# Antibody Fv variants against an OmpA family protein from Cytophagales

Target sequence: MLGRATEEPQTVNRRVLLRKVAIGEVSALRHVFFDFGKATLQEASFEELNMMVTMMKQNQTMQVEIGGHTDDVGSDTFNKKLSQQRADAVRAYLTNNGITGRRIKSIGYGEERPIVSNDDESGGREINRRVEFKVIAK

Starting Fv, numbered sequentially along each chain: VH: QVQLQQSGAELVKPGASVKISCKASGVSSAFFGINWVKQRPGKGLEWIGQIFPHDGSTNYNGKFKGKATLTADKSSSTAYMQLSSLSSEDSAVYFCARPPAFVEEGSGYYWGQGTSVTVSS VL: DIQMTQTTSSLSASLGDRVTISCRASQDIYNYLNWYQQKPDGTVKLLIYYGSKLHSGVPSRFSGSGSGTDYSLTISNLEQEDIATYFCQQSDGTSWTFGGGTKLEIK

All structures and outcomes here are model predictions, not experimental measurements.

## Heavy Phe32Ile and light Asp92Phe

Heavy Phe32 in CDR-H1 grazes target Asn96 and Asn97, while the backbone of light Asp92 in CDR-L3 hydrogen-bonds to target Thr100. The mutations are expected to weaken the complex greatly, and the parent sequence stays. The variant cannot be placed reliably on the target, so contacts cannot show which mutation is responsible.

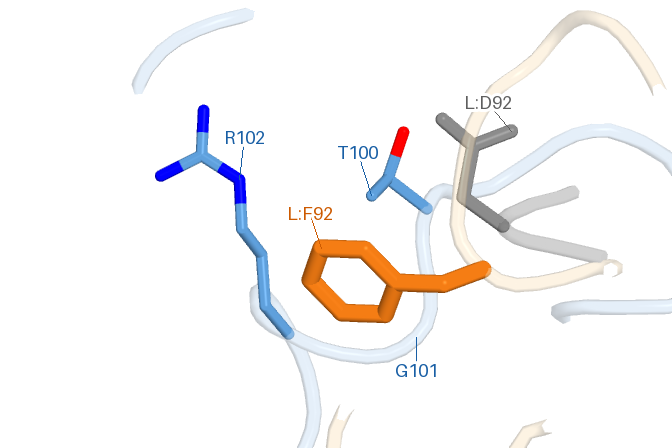
Light Asp92Phe beside target Thr100, Gly101 and Arg102, with the old side chain gray, the new one orange and target residues blue. Dashes in these pictures mark polar contacts in a single prediction; some don't hold up in repeat predictions, and the text doesn't count them.

## Heavy His54Arg, heavy Ser57Arg and light Tyr30Phe

In CDR-H2, heavy His54 hydrogen-bonds to target Asn50, and heavy Ser57 to target Lys57. Light Tyr30 rests against target Arg102. This variant is likely a far poorer binder and is dropped. No dependable binding geometry emerges, though arginines placed near target Lys57 could plausibly repel it.

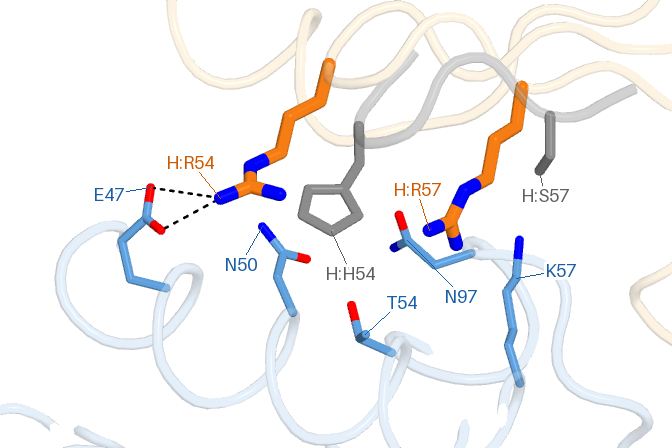
Heavy His54Arg and Ser57Arg near target Asn50, Thr54 and Lys57.

## Heavy Ala101Gly, light Tyr32Trp and light Gly93Ile

Light Tyr32 lies against target Arg91 and Gly101 and hydrogen-bonds to both. Heavy Ala101 skims target Asn96, and light Gly93 skims target Thr95, Gly98 and Ile99. Modelling suggests essentially unchanged binding, so the parent sequence stays. Light Trp32 packs against target Arg91, Thr95 and Gly101 without the hydrogen bonds, and the other new residues remain marginal. Added packing may offset the lost polar contacts.

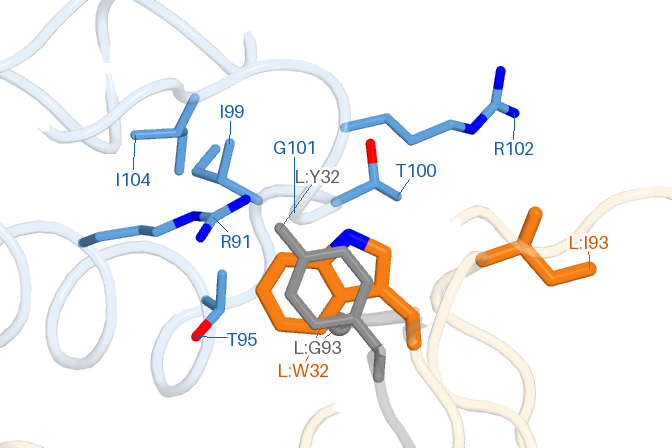
Light Tyr32Trp and Gly93Ile near target Arg91, Thr95, Thr100 and Gly101.

## Heavy Phe31Ile, heavy Glu104Lys and light Tyr32Glu

Heavy Phe31 and Glu104 have no lasting target contact, whereas light Tyr32 engages target Arg91 and Gly101. The predicted effect is favorable, and this variant becomes the parent sequence.

Light Glu32 forms a salt bridge with target Arg91, and heavy Lys104 with target Asp35. The heavy Ile31 backbone hydrogen-bonds to target Asn97. Heavy Phe102 also gains a backbone bond to target Leu41, while heavy Phe32 and Val103 settle against target Asn96 and Phe46, respectively. Complementary charges probably help, though no mutation is tested alone.

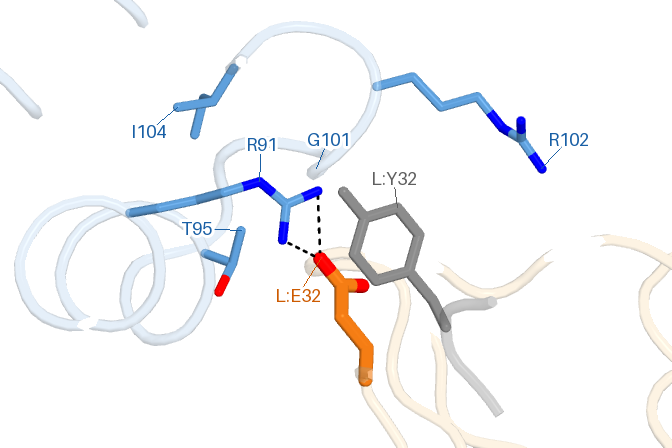
Light Tyr32Glu near target Arg91, Thr95 and Gly101.

## Heavy Phe32Val and heavy Ala101Pro

Heavy Phe32 now leans on target Asn96, which heavy Ala101 only brushes. When these mutations are introduced, the modelled complex is weaker, so neither is kept. Heavy Val32 merely grazes target Asn97, heavy Pro101 makes no lasting contact, and heavy Phe102 loses its backbone bond to target Leu41. Proline restricts the backbone and may pull the neighboring part of CDR-H3 out of position.

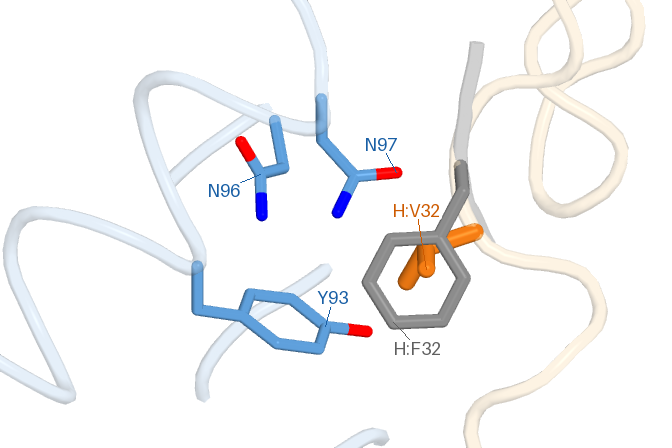
Heavy Phe32Val near target Tyr93, Asn96 and Asn97.

## Heavy His54Ile and heavy Val103Ile

In the current parent sequence, heavy His54 only skims target Thr54, and heavy Val103 sits against target Phe46. The pair is expected to strengthen the complex and is carried forward. Heavy Ile54 packs against target Asn50 and Val53, while heavy Ile103 keeps the Phe46 contact. Branched hydrophobic side chains seem to suit this helical surface, although the contributions cannot be separated.

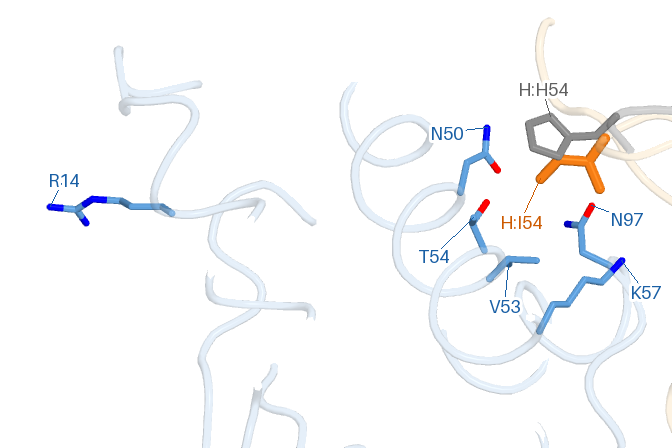
Heavy His54Ile near target Asn50, Val53, Thr54 and Lys57.

## Heavy Phe32Gly, heavy Gly33Leu and light Tyr50Trp

Heavy Phe32 contacts target Tyr93 and Asn96, and heavy Gly33 bonds to that asparagine backbone to backbone. Light Tyr50 in CDR-L2 packs against and hydrogen-bonds to target Asp88. The variant is likely a poorer binder than the parent sequence and is set aside.

Heavy Leu33 contacts target Asn96 and Asn97, but its backbone bond switches to Asn97. Heavy Gly32 and light Trp50 hardly reach the target. CDR-H2 contacts also rearrange, and heavy Asp55 loses its salt bridge with target Lys57. Leucine's bulk may displace the heavy-chain loops.

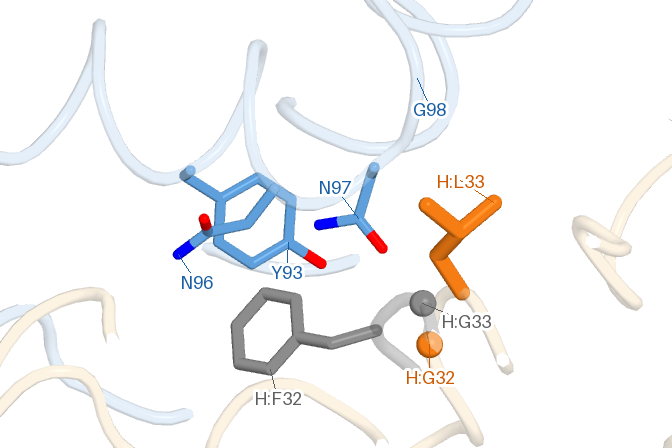
Heavy Gly33Leu and Phe32Gly near target Tyr93, Asn96, Asn97 and Gly98.

## Heavy Phe32Gly and heavy Gly33Ser

These mutations again replace the ring against target Tyr93 and Asn96 and the glycine bonded to the Asn96 backbone. The calculation suggests about the same binding, and the parent sequence stays. Heavy Ser33 preserves the backbone bond, heavy Gly32 makes only glancing contact, and light Asp92 loses its bond to target Thr100. The ring appears dispensable, and serine seems small enough to fit.

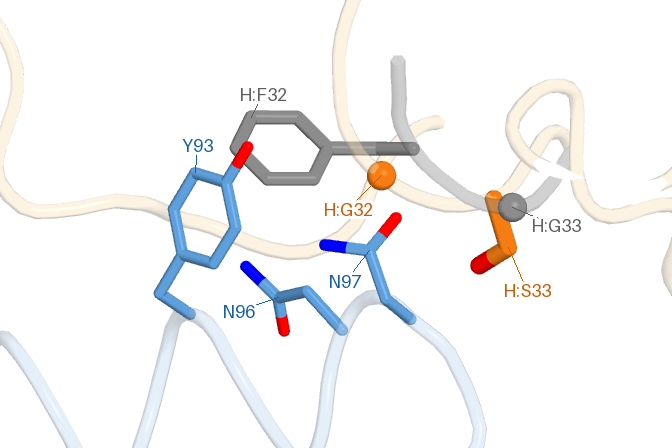
Heavy Phe32Gly and Gly33Ser near target Tyr93, Asn96 and Asn97.

## Heavy Ser29Phe and heavy Phe102Val

Heavy Ser29 brushes target Glu43 and Phe46. Heavy Phe102 nestles against target Ala39, Ala89 and Ala92, with its backbone bonded to target Leu41. The computed effect is strongly unfavorable, and both mutations are dropped.

Heavy Phe29 finds no stable partner, and heavy Val102 retains only target Ala89. The Leu41 bond passes to heavy Ile103, and light Tyr50 and Asp92 also lose contacts. Small alanine side chains leave room for an aromatic ring, and valine probably cannot fill that space.

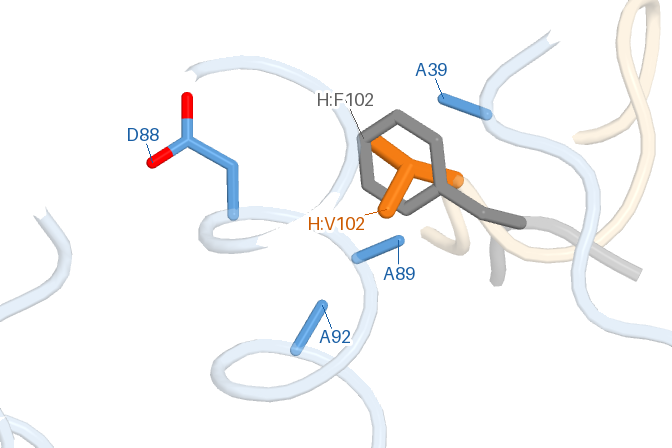
Heavy Phe102Val near target Ala39, Asp88, Ala89 and Ala92.

## Heavy Phe32Gly and light Ser91Asn

Heavy Phe32 rests on target Tyr93 and Asn96, while light Ser91 has no regular partner. With these mutations the predicted complex is tighter, and the variant becomes the parent sequence.

Light Asn91 hydrogen-bonds to target Asn96, and the heavy Gly32 backbone to target Asn97. Light Tyr50 gains packing against target Ala92, while light Asp92 loses its Thr100 bond. Asparagine's longer reach and glycine's flexibility may both help. Heavy Phe32Gly brings no gain alongside Gly33Ser, which hints at a role for light Asn91 without isolating it.

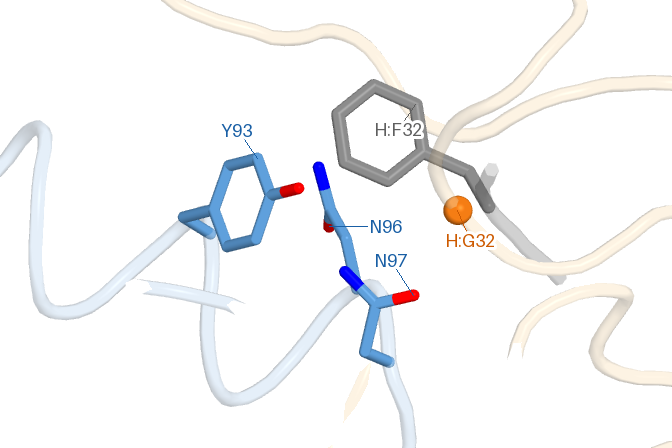
Heavy Phe32Gly near target Tyr93, Asn96 and Asn97.

## Heavy Tyr109Asp and light His55Gln

Neither heavy Tyr109 nor light His55 contacts the target consistently. The mutations are expected to leave the complex about the same and are not kept. Neither replacement engages the target, which probably explains the lack of effect.

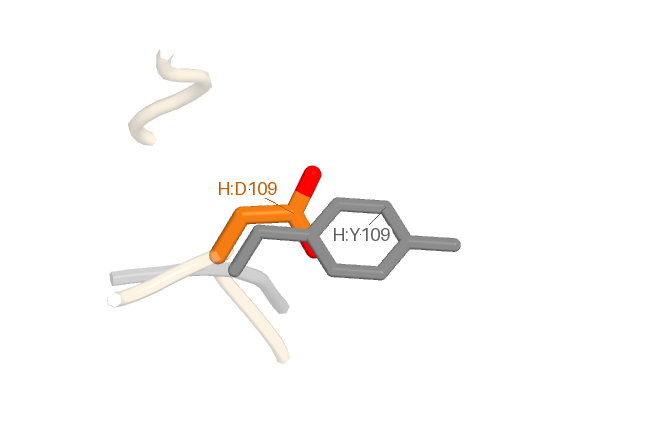
Heavy Tyr109Asp, with no target residue close enough to draw.

## Heavy Pro100Glu and light Tyr50Trp

The heavy Pro100 backbone hydrogen-bonds to target Asn96. Light Tyr50 lies against target Asp88 and Ala92 and hydrogen-bonds to target Arg91. This variant is likely a poorer binder, so the parent sequence stays.

Light Trp50 keeps the packing but, lacking a hydroxyl, not the hydrogen bond. Heavy Glu100 disengages, and heavy Phe102 and Ile103 lose contacts with target Leu41, Ala89 and Phe46. New bonds from heavy Glu105 to target Gln85 and heavy Tyr109 to target Asn96 apparently do not compensate. The proline may hold CDR-H3 in shape.

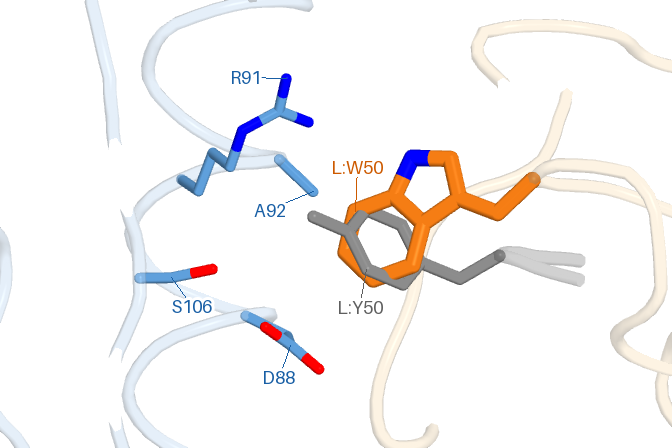
Light Tyr50Trp near target Asp88, Arg91 and Ala92.

## Heavy Gly33Asn and heavy Ser107Asn

Heavy Gly33 pairs with the backbone of target Asn96, while heavy Ser107 has no persistent contact. Modelling suggests poorer binding, and the mutations are dropped. Heavy Asn107 remains unengaged. Heavy Asn33 still hydrogen-bonds to the Asn96 backbone, but the backbone-to-backbone pairing is gone. As with leucine, the larger side chain may prevent a close approach.

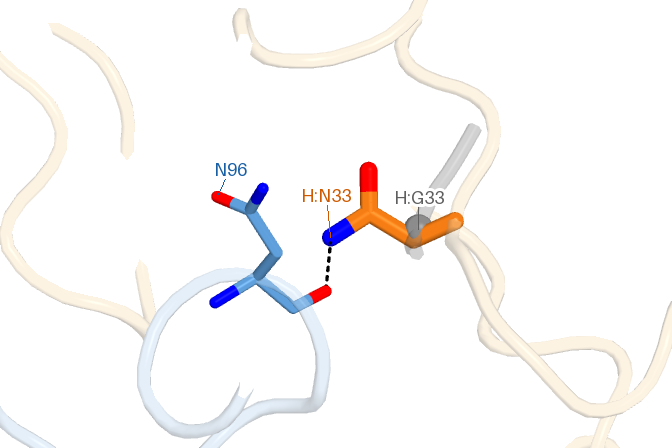
Heavy Gly33Asn beside target Asn96.

## Heavy Ser28Phe and heavy Ala30Ser

Neither of these CDR-H1 positions has a stable target contact. The mutations have no clear predicted effect, and the parent sequence stays. Heavy Phe28 remains unengaged, while heavy Ser30 packs against target Phe46 and bonds through its backbone to target Tyr93. The contacts do not explain why this brings no gain.

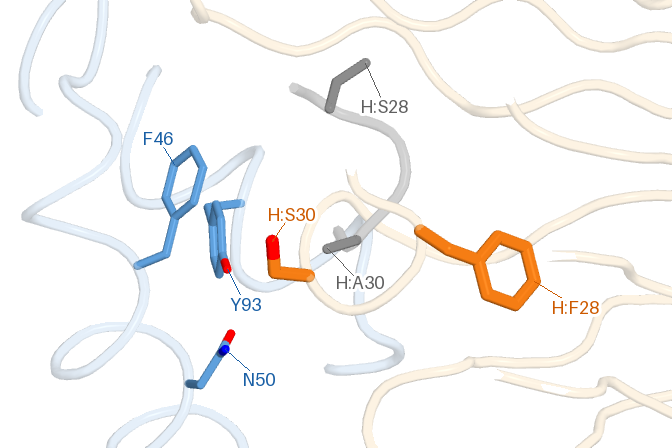
Heavy Ala30Ser and Ser28Phe near target Phe46, Asn50 and Tyr93.

## Final design

The best design carries heavy Phe31Ile, Phe32Gly, His54Ile, Val103Ile and Glu104Lys, with light Tyr32Glu and Ser91Asn. It is predicted to bind far better than the starting Fv, with a confidently modelled interface.

Final sequence: VH: QVQLQQSGAELVKPGASVKISCKASGVSSAIGGINWVKQRPGKGLEWIGQIFPIDGSTNYNGKFKGKATLTADKSSSTAYMQLSSLSSEDSAVYFCARPPAFIKEGSGYYWGQGTSVTVSS VL: DIQMTQTTSSLSASLGDRVTISCRASQDIYNELNWYQQKPDGTVKLLIYYGSKLHSGVPSRFSGSGSGTDYSLTISNLEQEDIATYFCQQNDGTSWTFGGGTKLEIK

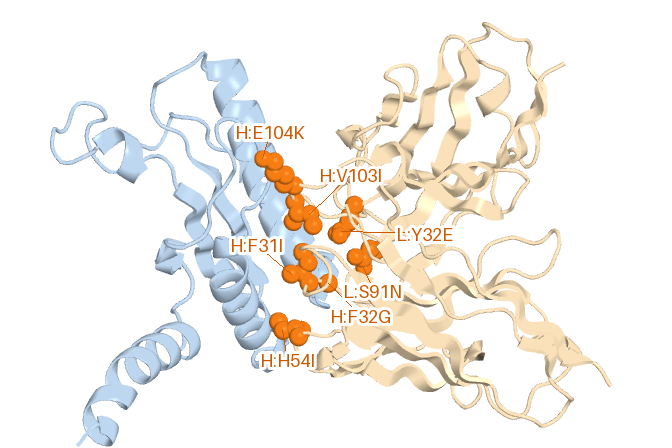
The final complex, with the target pale blue, the binder pale orange and side chains that differ from the start as orange spheres.

## What the target wants from a binder

The predictions favor hydrogen bonds around target Asn96 and Asn97, supplied by the backbones of heavy Gly32, Gly33 and Pro100 and by light Asn91. Heavy Phe52 and Pro99 pack alongside, and the light Asp92 backbone pairs with target Gly101.

They also favor an aromatic ring at heavy 102 against target Ala89 and Ala92, with its backbone bonded to target Leu41. Isoleucine suits heavy 31 and 103 against target Phe46, and heavy 54 against target Asn50 and Val53. Acidic side chains at light 32 and heavy 55 complement target Arg91 and Lys57, respectively, while tyrosine at light 50 offers both packing and a hydrogen bond. The salt bridge from heavy Lys104 is not among the final contacts, so its value is uncertain.

The predictions argue against side chains larger than serine at heavy 33, shrinking heavy Phe102, removing heavy Pro100, proline at heavy 101, tryptophan at light 50 and arginines near target Lys57. The variant with heavy Ile32 and light Phe92 also fares very poorly. Each caution is an inference from mutations made in combination.